# Mutating a minibinder against the response regulator SirA

The starting design is a helical minibinder of 92 residues, set against a mostly helical patch on the response regulator SirA from Alteromonadaceae. The structures and all effects on binding are computed predictions, not measurements.

Target sequence: MSHKIDARGLKCPMPLLKLKLAVKKCQSGDNISLLVSDPASSIDVRRWANKMGYIVDTVKIDQTQTQIFVQI

Starting binder: QSEFEKFERIFKEVAEEAREFFEERGEDADFDDDDFQFHLRFVAGAVLLYREEGVDPDEVYEVMEDMFEGEDSKNVRALEEFVDAYFERLAQ

The two are predicted to dock like this:
Amino acid sequence: MSHKIDARGLKCPMPLLKLKLAVKKCQSGDNISLLVSDPASSIDVRRWANKMGYIVDTVKIDQTQTQIFVQI
Amino acid sequence: QSEFEKFERIFKEVAEEAREFFEERGEDADFDDDDFQFHLRFVAGAVLLYREEGVDPDEVYEVMEDMFEGEDSKNVRALEEFVDAYFERLAQ
């Protein structure tokens, strides 16, 4: 199951907190798509997801927007 | 006016409430410590989720709880006590 989070315009730590809320609703094999515009939040999310053992991949959409994919 | 200004306002309010909490209890917390500031930022974010987005306090506490994991400093433990008291007051 896929879950989409739009966290554009939010700054650290808000995107990570929203991601953590969404993860609590997930089961193994679920995917989360997180959209951010704050570079510090991309770093925070990647660090946390790696710590938890989730697979994380990032794709820069344009100069200001990054799509983060997290596989639970 | 902006999401940044909203967070800054709540951060200032939470920091002031925490300072008053420690003062009343006679606790000395180093607000200039980088690690303390890091954790306080997460507390402010949790309060924002509750106040502005209506997220259930139990959920907010759960996502914040692991931010204190592995931190055994006096400053971080004092902040955790503030967080516990903050959310306990909301239940009254």

From the binder's first helix, E3 lies against target L10, F4 against K11, and F7 against P13 and M14. Binder F42, L48, L49, V55 and V63 cover a hydrophobic stretch formed by target P13, M14, L16, L17 and L21. Beside it, binder E53, D66 and E62 form salt bridges with target K18, K20 and K24, respectively. This design is the first lead, and each candidate is made from the current lead and compared with it.

## L to Y at position 49, D to G at position 66

Binder L49 rests on target M14, L17 and L21, while D66 pairs with target K20. With both mutated, predicted affinity decreases, and the lead stands. The tyrosine keeps those hydrophobic contacts and hydrogen bonds to target K18, but K18 exchanges binder E53 for E3, and glycine leaves K20 without its salt bridge. That lost pairing, or glycine's poor fit in a helix, may outweigh the gains.

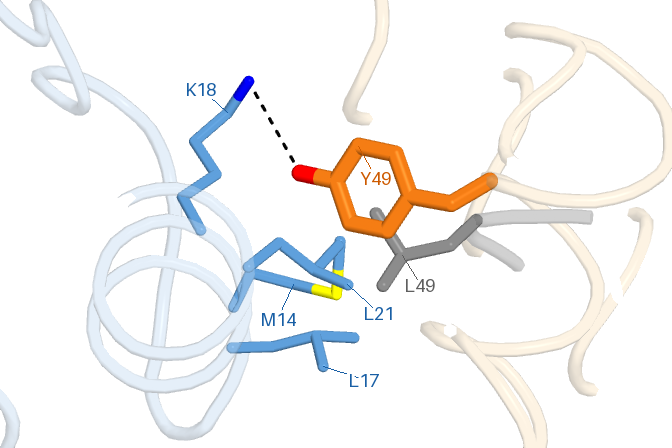
L to Y at position 49 beside target M14, L17, K18 and L21, with the old side chain gray, the new one orange and target residues blue. The close-ups each come from a single predicted structure, whose polar contacts are dashed; the text follows the consensus of the predictions, so the two can differ.

## V to I at position 63, K to P at position 74

Binder V63 touches target K20 and L21 and makes a backbone hydrogen bond to K20; K74 has no lasting contact. Predicted binding is stronger, and this candidate becomes the lead. Isoleucine keeps the valine's interactions and also reaches target L17 and K24. Its extra carbon plausibly fills the surface better, though P74, which stays off the target, could contribute indirectly.

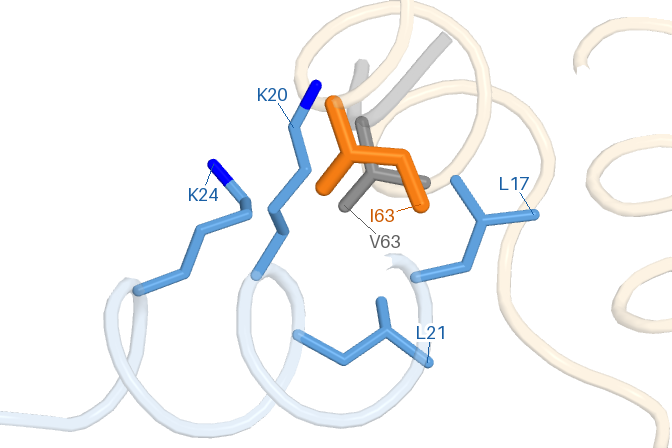
V to I at position 63, with target L17, K20, L21 and K24.

## F to Q at position 4, F to A at position 42, D to A at position 58

Binder F4 leans on target K11, F42 covers P13, L16 and L17, and D58 sits clear of the target. Predicted affinity rises, so all three mutations carry forward. Q4 lies along target L10 and K11 and hydrogen bonds to the K11 backbone. A42 only grazes the target, but binder F38 now meets C12 and P13, and E3 pairs with K18. Removing a bulky ring may let the binder settle against the target loop, although no mutation is tested alone.

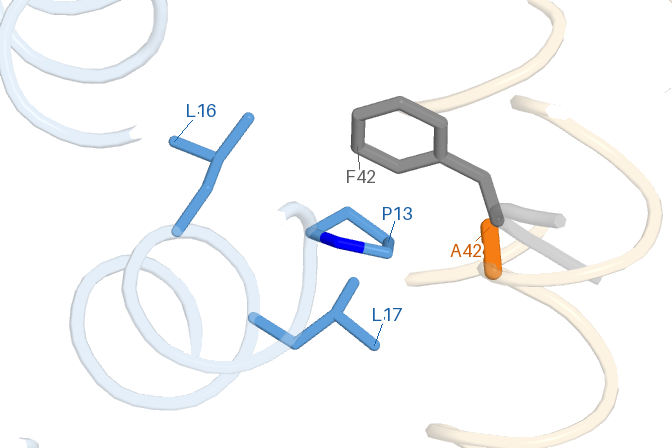
F to A at position 42, with target P13, L16 and L17.

## E to R at position 3, E to F at position 62

In the current lead, binder E3 touches target L10 and pairs with K18, and E62 pairs with K24. Here predicted affinity falls sharply, and the candidate is dropped. R3 puts a positive charge near K18, while F62 touches K24 without offsetting its charge. Losing both salt bridges and adding repulsion probably explains the fall.

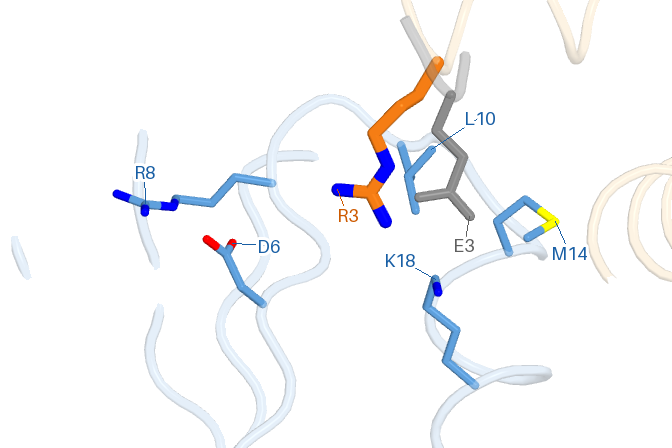
E to R at position 3, with target D6, R8, L10, M14 and K18.

## F to A at position 7, P to K at position 74

Binder F7 sits against target M14; P74 is off the interface. The pair gives weaker predicted binding and is not kept. A7 merely brushes target L10, and binder Q4 and R41 lose their hydrogen bonds to the backbone of K11 and C12. The ring may both cover M14 and hold its neighbors in register.

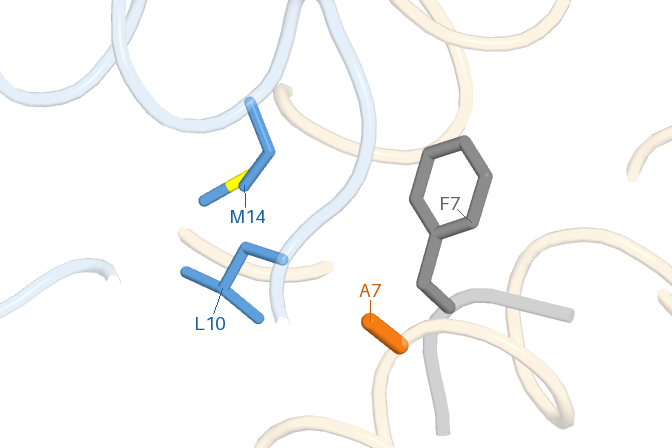
F to A at position 7, with target L10 and M14.

## E to K at position 3, F to K at position 38, E to A at position 59

Binder E3 pairs with target K18, F38 covers C12 and P13, and E59 touches K24. Predicted affinity decreases, leaving the lead unchanged. K3 retains L10 but loses the salt bridge, K38 gives up the loop and approaches the like-charged target R47, and A59 hardly reaches the target. Added positive charge seems ill suited to this basic surface.

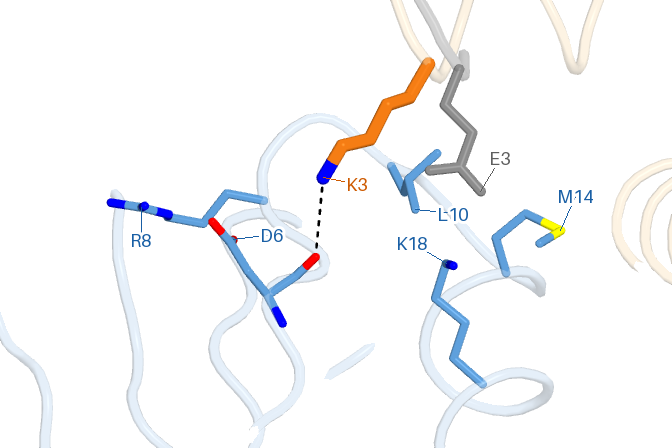
E to K at position 3, with target D6, R8, L10, M14 and K18.

## R to K at position 41, V to P at position 55

Binder R41 lies on target P13 and hydrogen bonds to the C12 backbone, while V55 touches L21. Predicted binding is weaker, so neither mutation stays. Lysine keeps the charge and the P13 contact but not the hydrogen bond, which may need arginine's longer reach. Proline also lets go of L21, so the cost could come from either site.

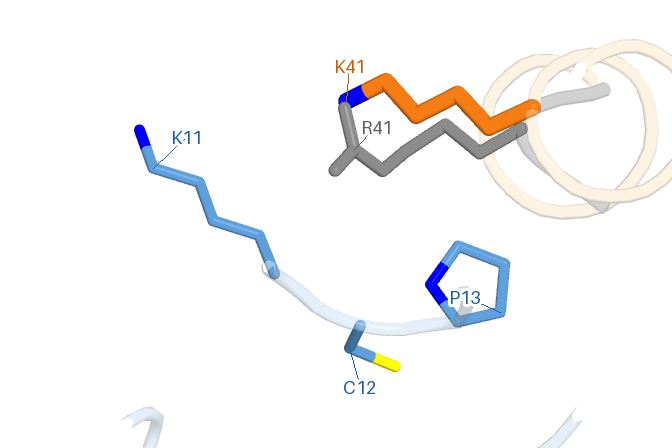
R to K at position 41, with target K11, C12 and P13.

## Q to D at position 4, V to I at position 55

Binder Q4 touches target L10 and hydrogen bonds to the K11 backbone; V55 meets L21. Predicted affinity is about the same, and the lead is retained. D4 gives up L10 and the hydrogen bond, but it and binder E8 now form salt bridges with K11, while I55 still touches L21. This looks like an even trade.

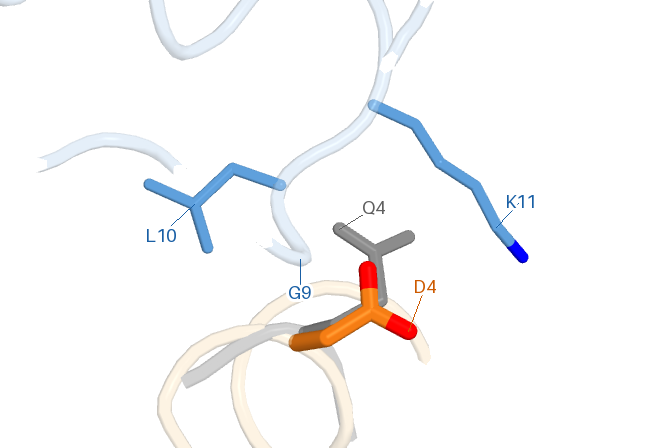
Q to D at position 4, with target G9, L10 and K11.

## F to P at position 38, E to K at position 62

Binder F38 covers target C12 and P13, and E62 pairs with K24. For this candidate predicted affinity falls, and it is set aside. P38 has no lasting contact, and K62 scarcely meets K24. Proline may also distort the second helix, while lysine replaces an attraction with a potential repulsion.

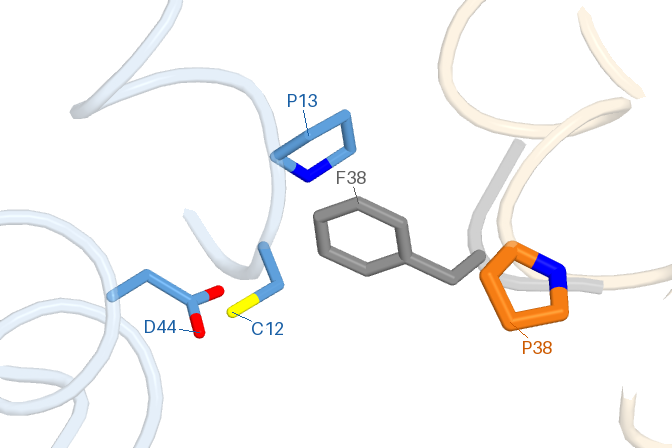
F to P at position 38, with target C12, P13 and D44.

## R to V at position 41, L to F at position 48

Binder R41 holds the backbone of target C12, while L48 by now only skims M14. Predicted binding is much weaker, and the lead stands. V41 touches P13, but its side chain cannot hydrogen bond. F48 reaches M14, yet binder F7 loses that contact and Q4 loses its hydrogen bond. The new ring may displace the first helix, compounding the loss of arginine.

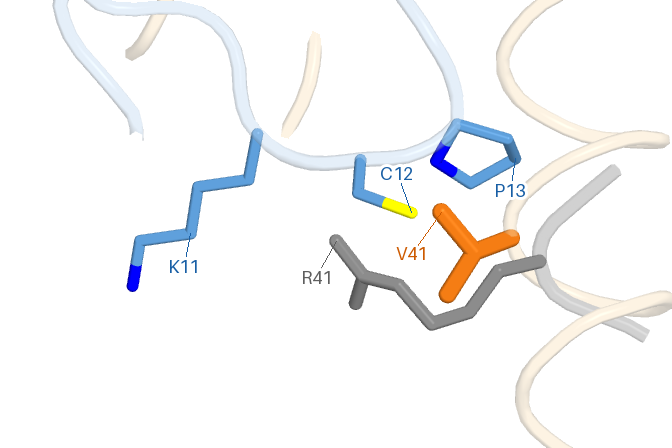
R to V at position 41, with target K11, C12 and P13.

## V to A at position 43, E to D at position 59

Binder V43 makes no lasting target contact, and E59 touches target K24 without a salt bridge. Predicted affinity increases, making this the new lead. D59 now forms that bridge, and E62 keeps its own while lying less closely against K24. The shorter acid probably places its charge better, though A43, still off the target, may help indirectly.

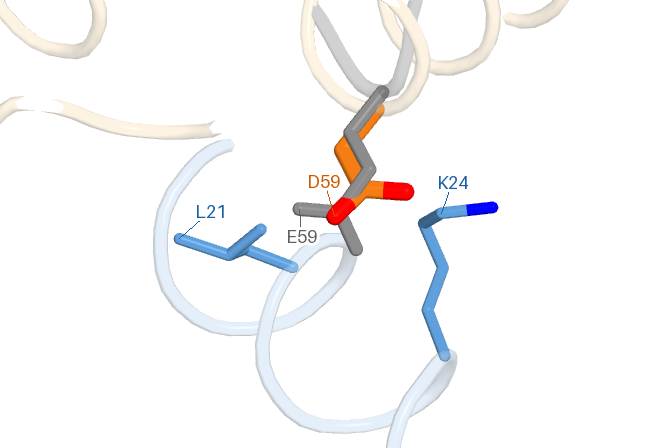
E to D at position 59, with target L21 and K24.

## D to S at position 32, V to T at position 83

Neither binder D32, in a loop, nor V83, in the fourth helix, touches the target steadily. Predicted binding is essentially unchanged, so the lead remains. The replacements also stay clear of the target, which likely explains the indifference.

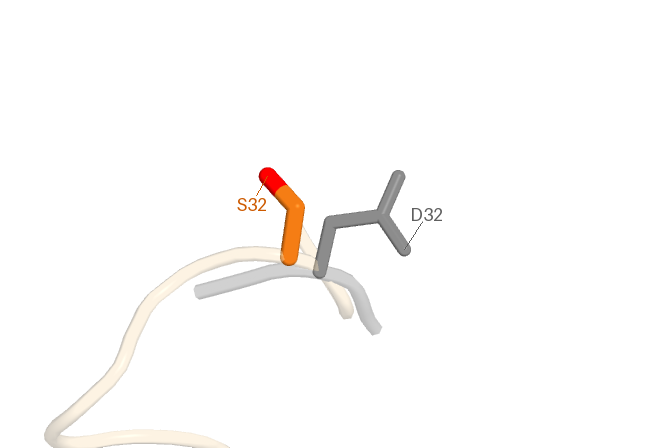
D to S at position 32, with no target residue close enough to draw.

## L to V at position 40, M to L at position 67

Binder L40 is off the interface, whereas M67 spans target L16, L17 and K20. Predicted affinity decreases, and both mutations are discarded. V40 makes no contact, and L67 keeps only K20. Methionine's long, flexible chain seems to reach target leucines that a branched side chain misses.

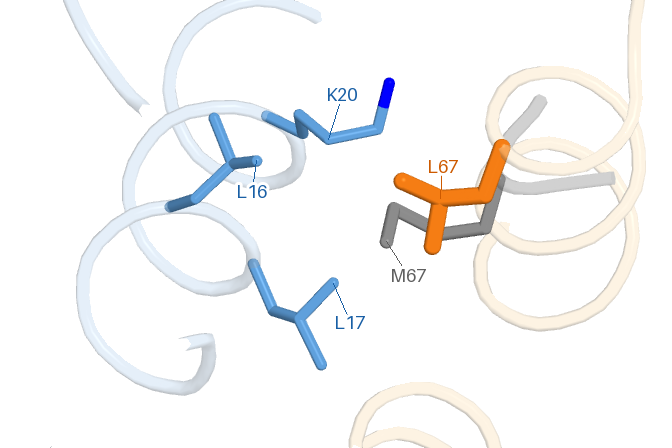
M to L at position 67, with target L16, L17 and K20.

## F to A at position 7, R to N at position 25, E to R at position 80

Binder F7 rests on target M14; R25 and E80 have no lasting contacts. The result is weaker predicted binding, and the lead holds. N25 and R80 stay off the target. As with the earlier A7, the M14 contact and the hydrogen bonds from Q4 and R41 disappear. The same pattern alongside different mutations points toward the missing ring.

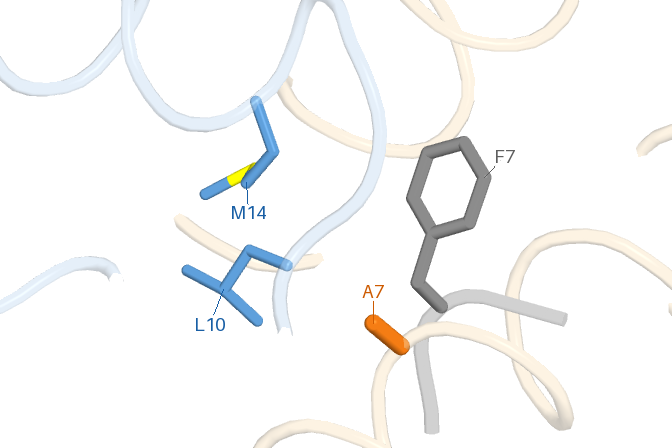
F to A at position 7, with target L10 and M14.

## E to R at position 16, E to K at position 71

Binder E16, in the first helix, and E71, in a loop, both lie away from the target. Predicted affinity holds roughly steady, and the lead is kept. Neither new side chain makes contact, suggesting that charge reversals matter mainly near the interface.

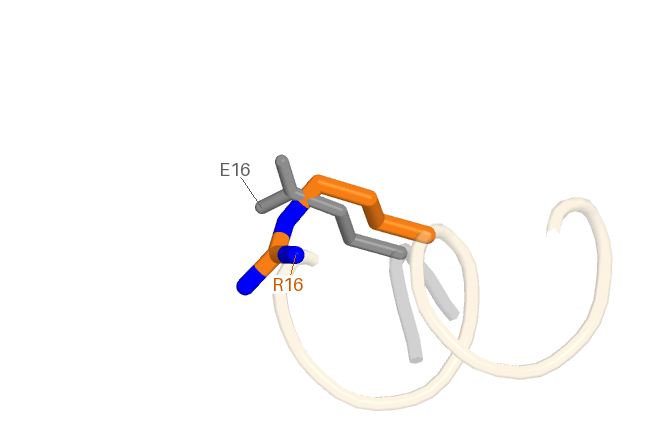
E to R at position 16, with no target residue close enough to draw.

## Q to N at position 4, E to R at position 16, M to L at position 67

Binder Q4 engages target L10 and K11, E16 has no target partner, and M67 spans target L16, L17 and K20. Predicted affinity falls, so the candidate is not adopted. N4 hydrogen bonds to the G9 backbone but leaves L10 and K11, and L67 again retains only K20. R16 makes no contact and seemed harmless before, so the other two mutations are the likelier causes.

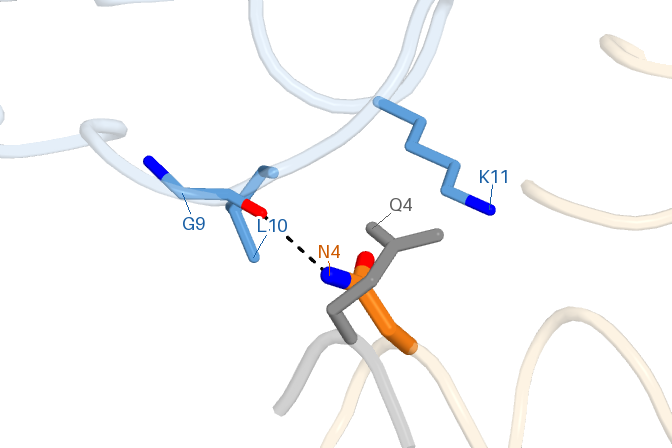
Q to N at position 4, with target G9, L10 and K11.

## The resulting design

The best design is the lead that gained A43 and D59, and it also carries Q4, A42, A58, I63 and P74. Its predicted binding is far stronger than the starting design's, and its interface is modelled with confidence.

Final binder: QSEQEKFERIFKEVAEEAREFFEERGEDADFDDDDFQFHLRAAAGAVLLYREEGVDPADVYEIMEDMFEGEDSPNVRALEEFVDAYFERLAQ

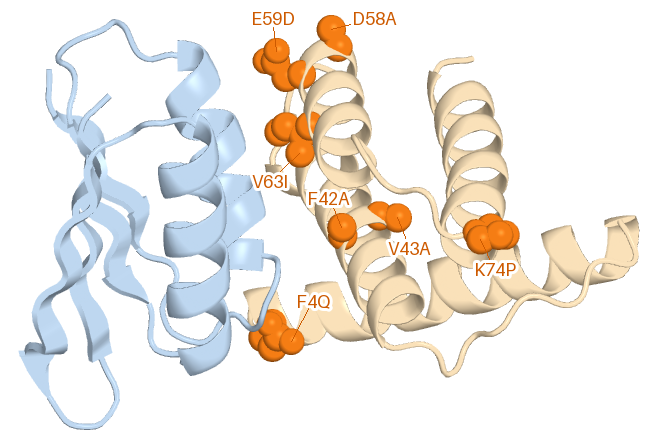
The final complex, with the target pale blue, the binder pale orange and side chains that differ from the start as orange spheres.

## What this target wants from a binder

The predictions favor hydrophobic cover bordered by acids. Binder F7 and L49 cover target M14, F38 covers C12 and P13, V55 and I63 meet L21, and the flexible M67 reaches L16 and L17. Binder E3 and E53 pair with target K18, D59 and E62 with K24, and D66 with K20 while also hydrogen bonding to W48. At the target loop, arginine at binder position 41 holds the C12 backbone, and position 4 appears to accept either glutamine or aspartate against K11. Bulk is not always needed, since alanine serves at position 42.

The predictions disfavor replacing the acids at binder positions 3, 62 and 66 with neutral or basic residues, removing the rings at 7 and 38, and shortening R41 or M67. Because the mutations come in groups, these preferences are inferences, best supported where a position gives a similar outcome in different combinations.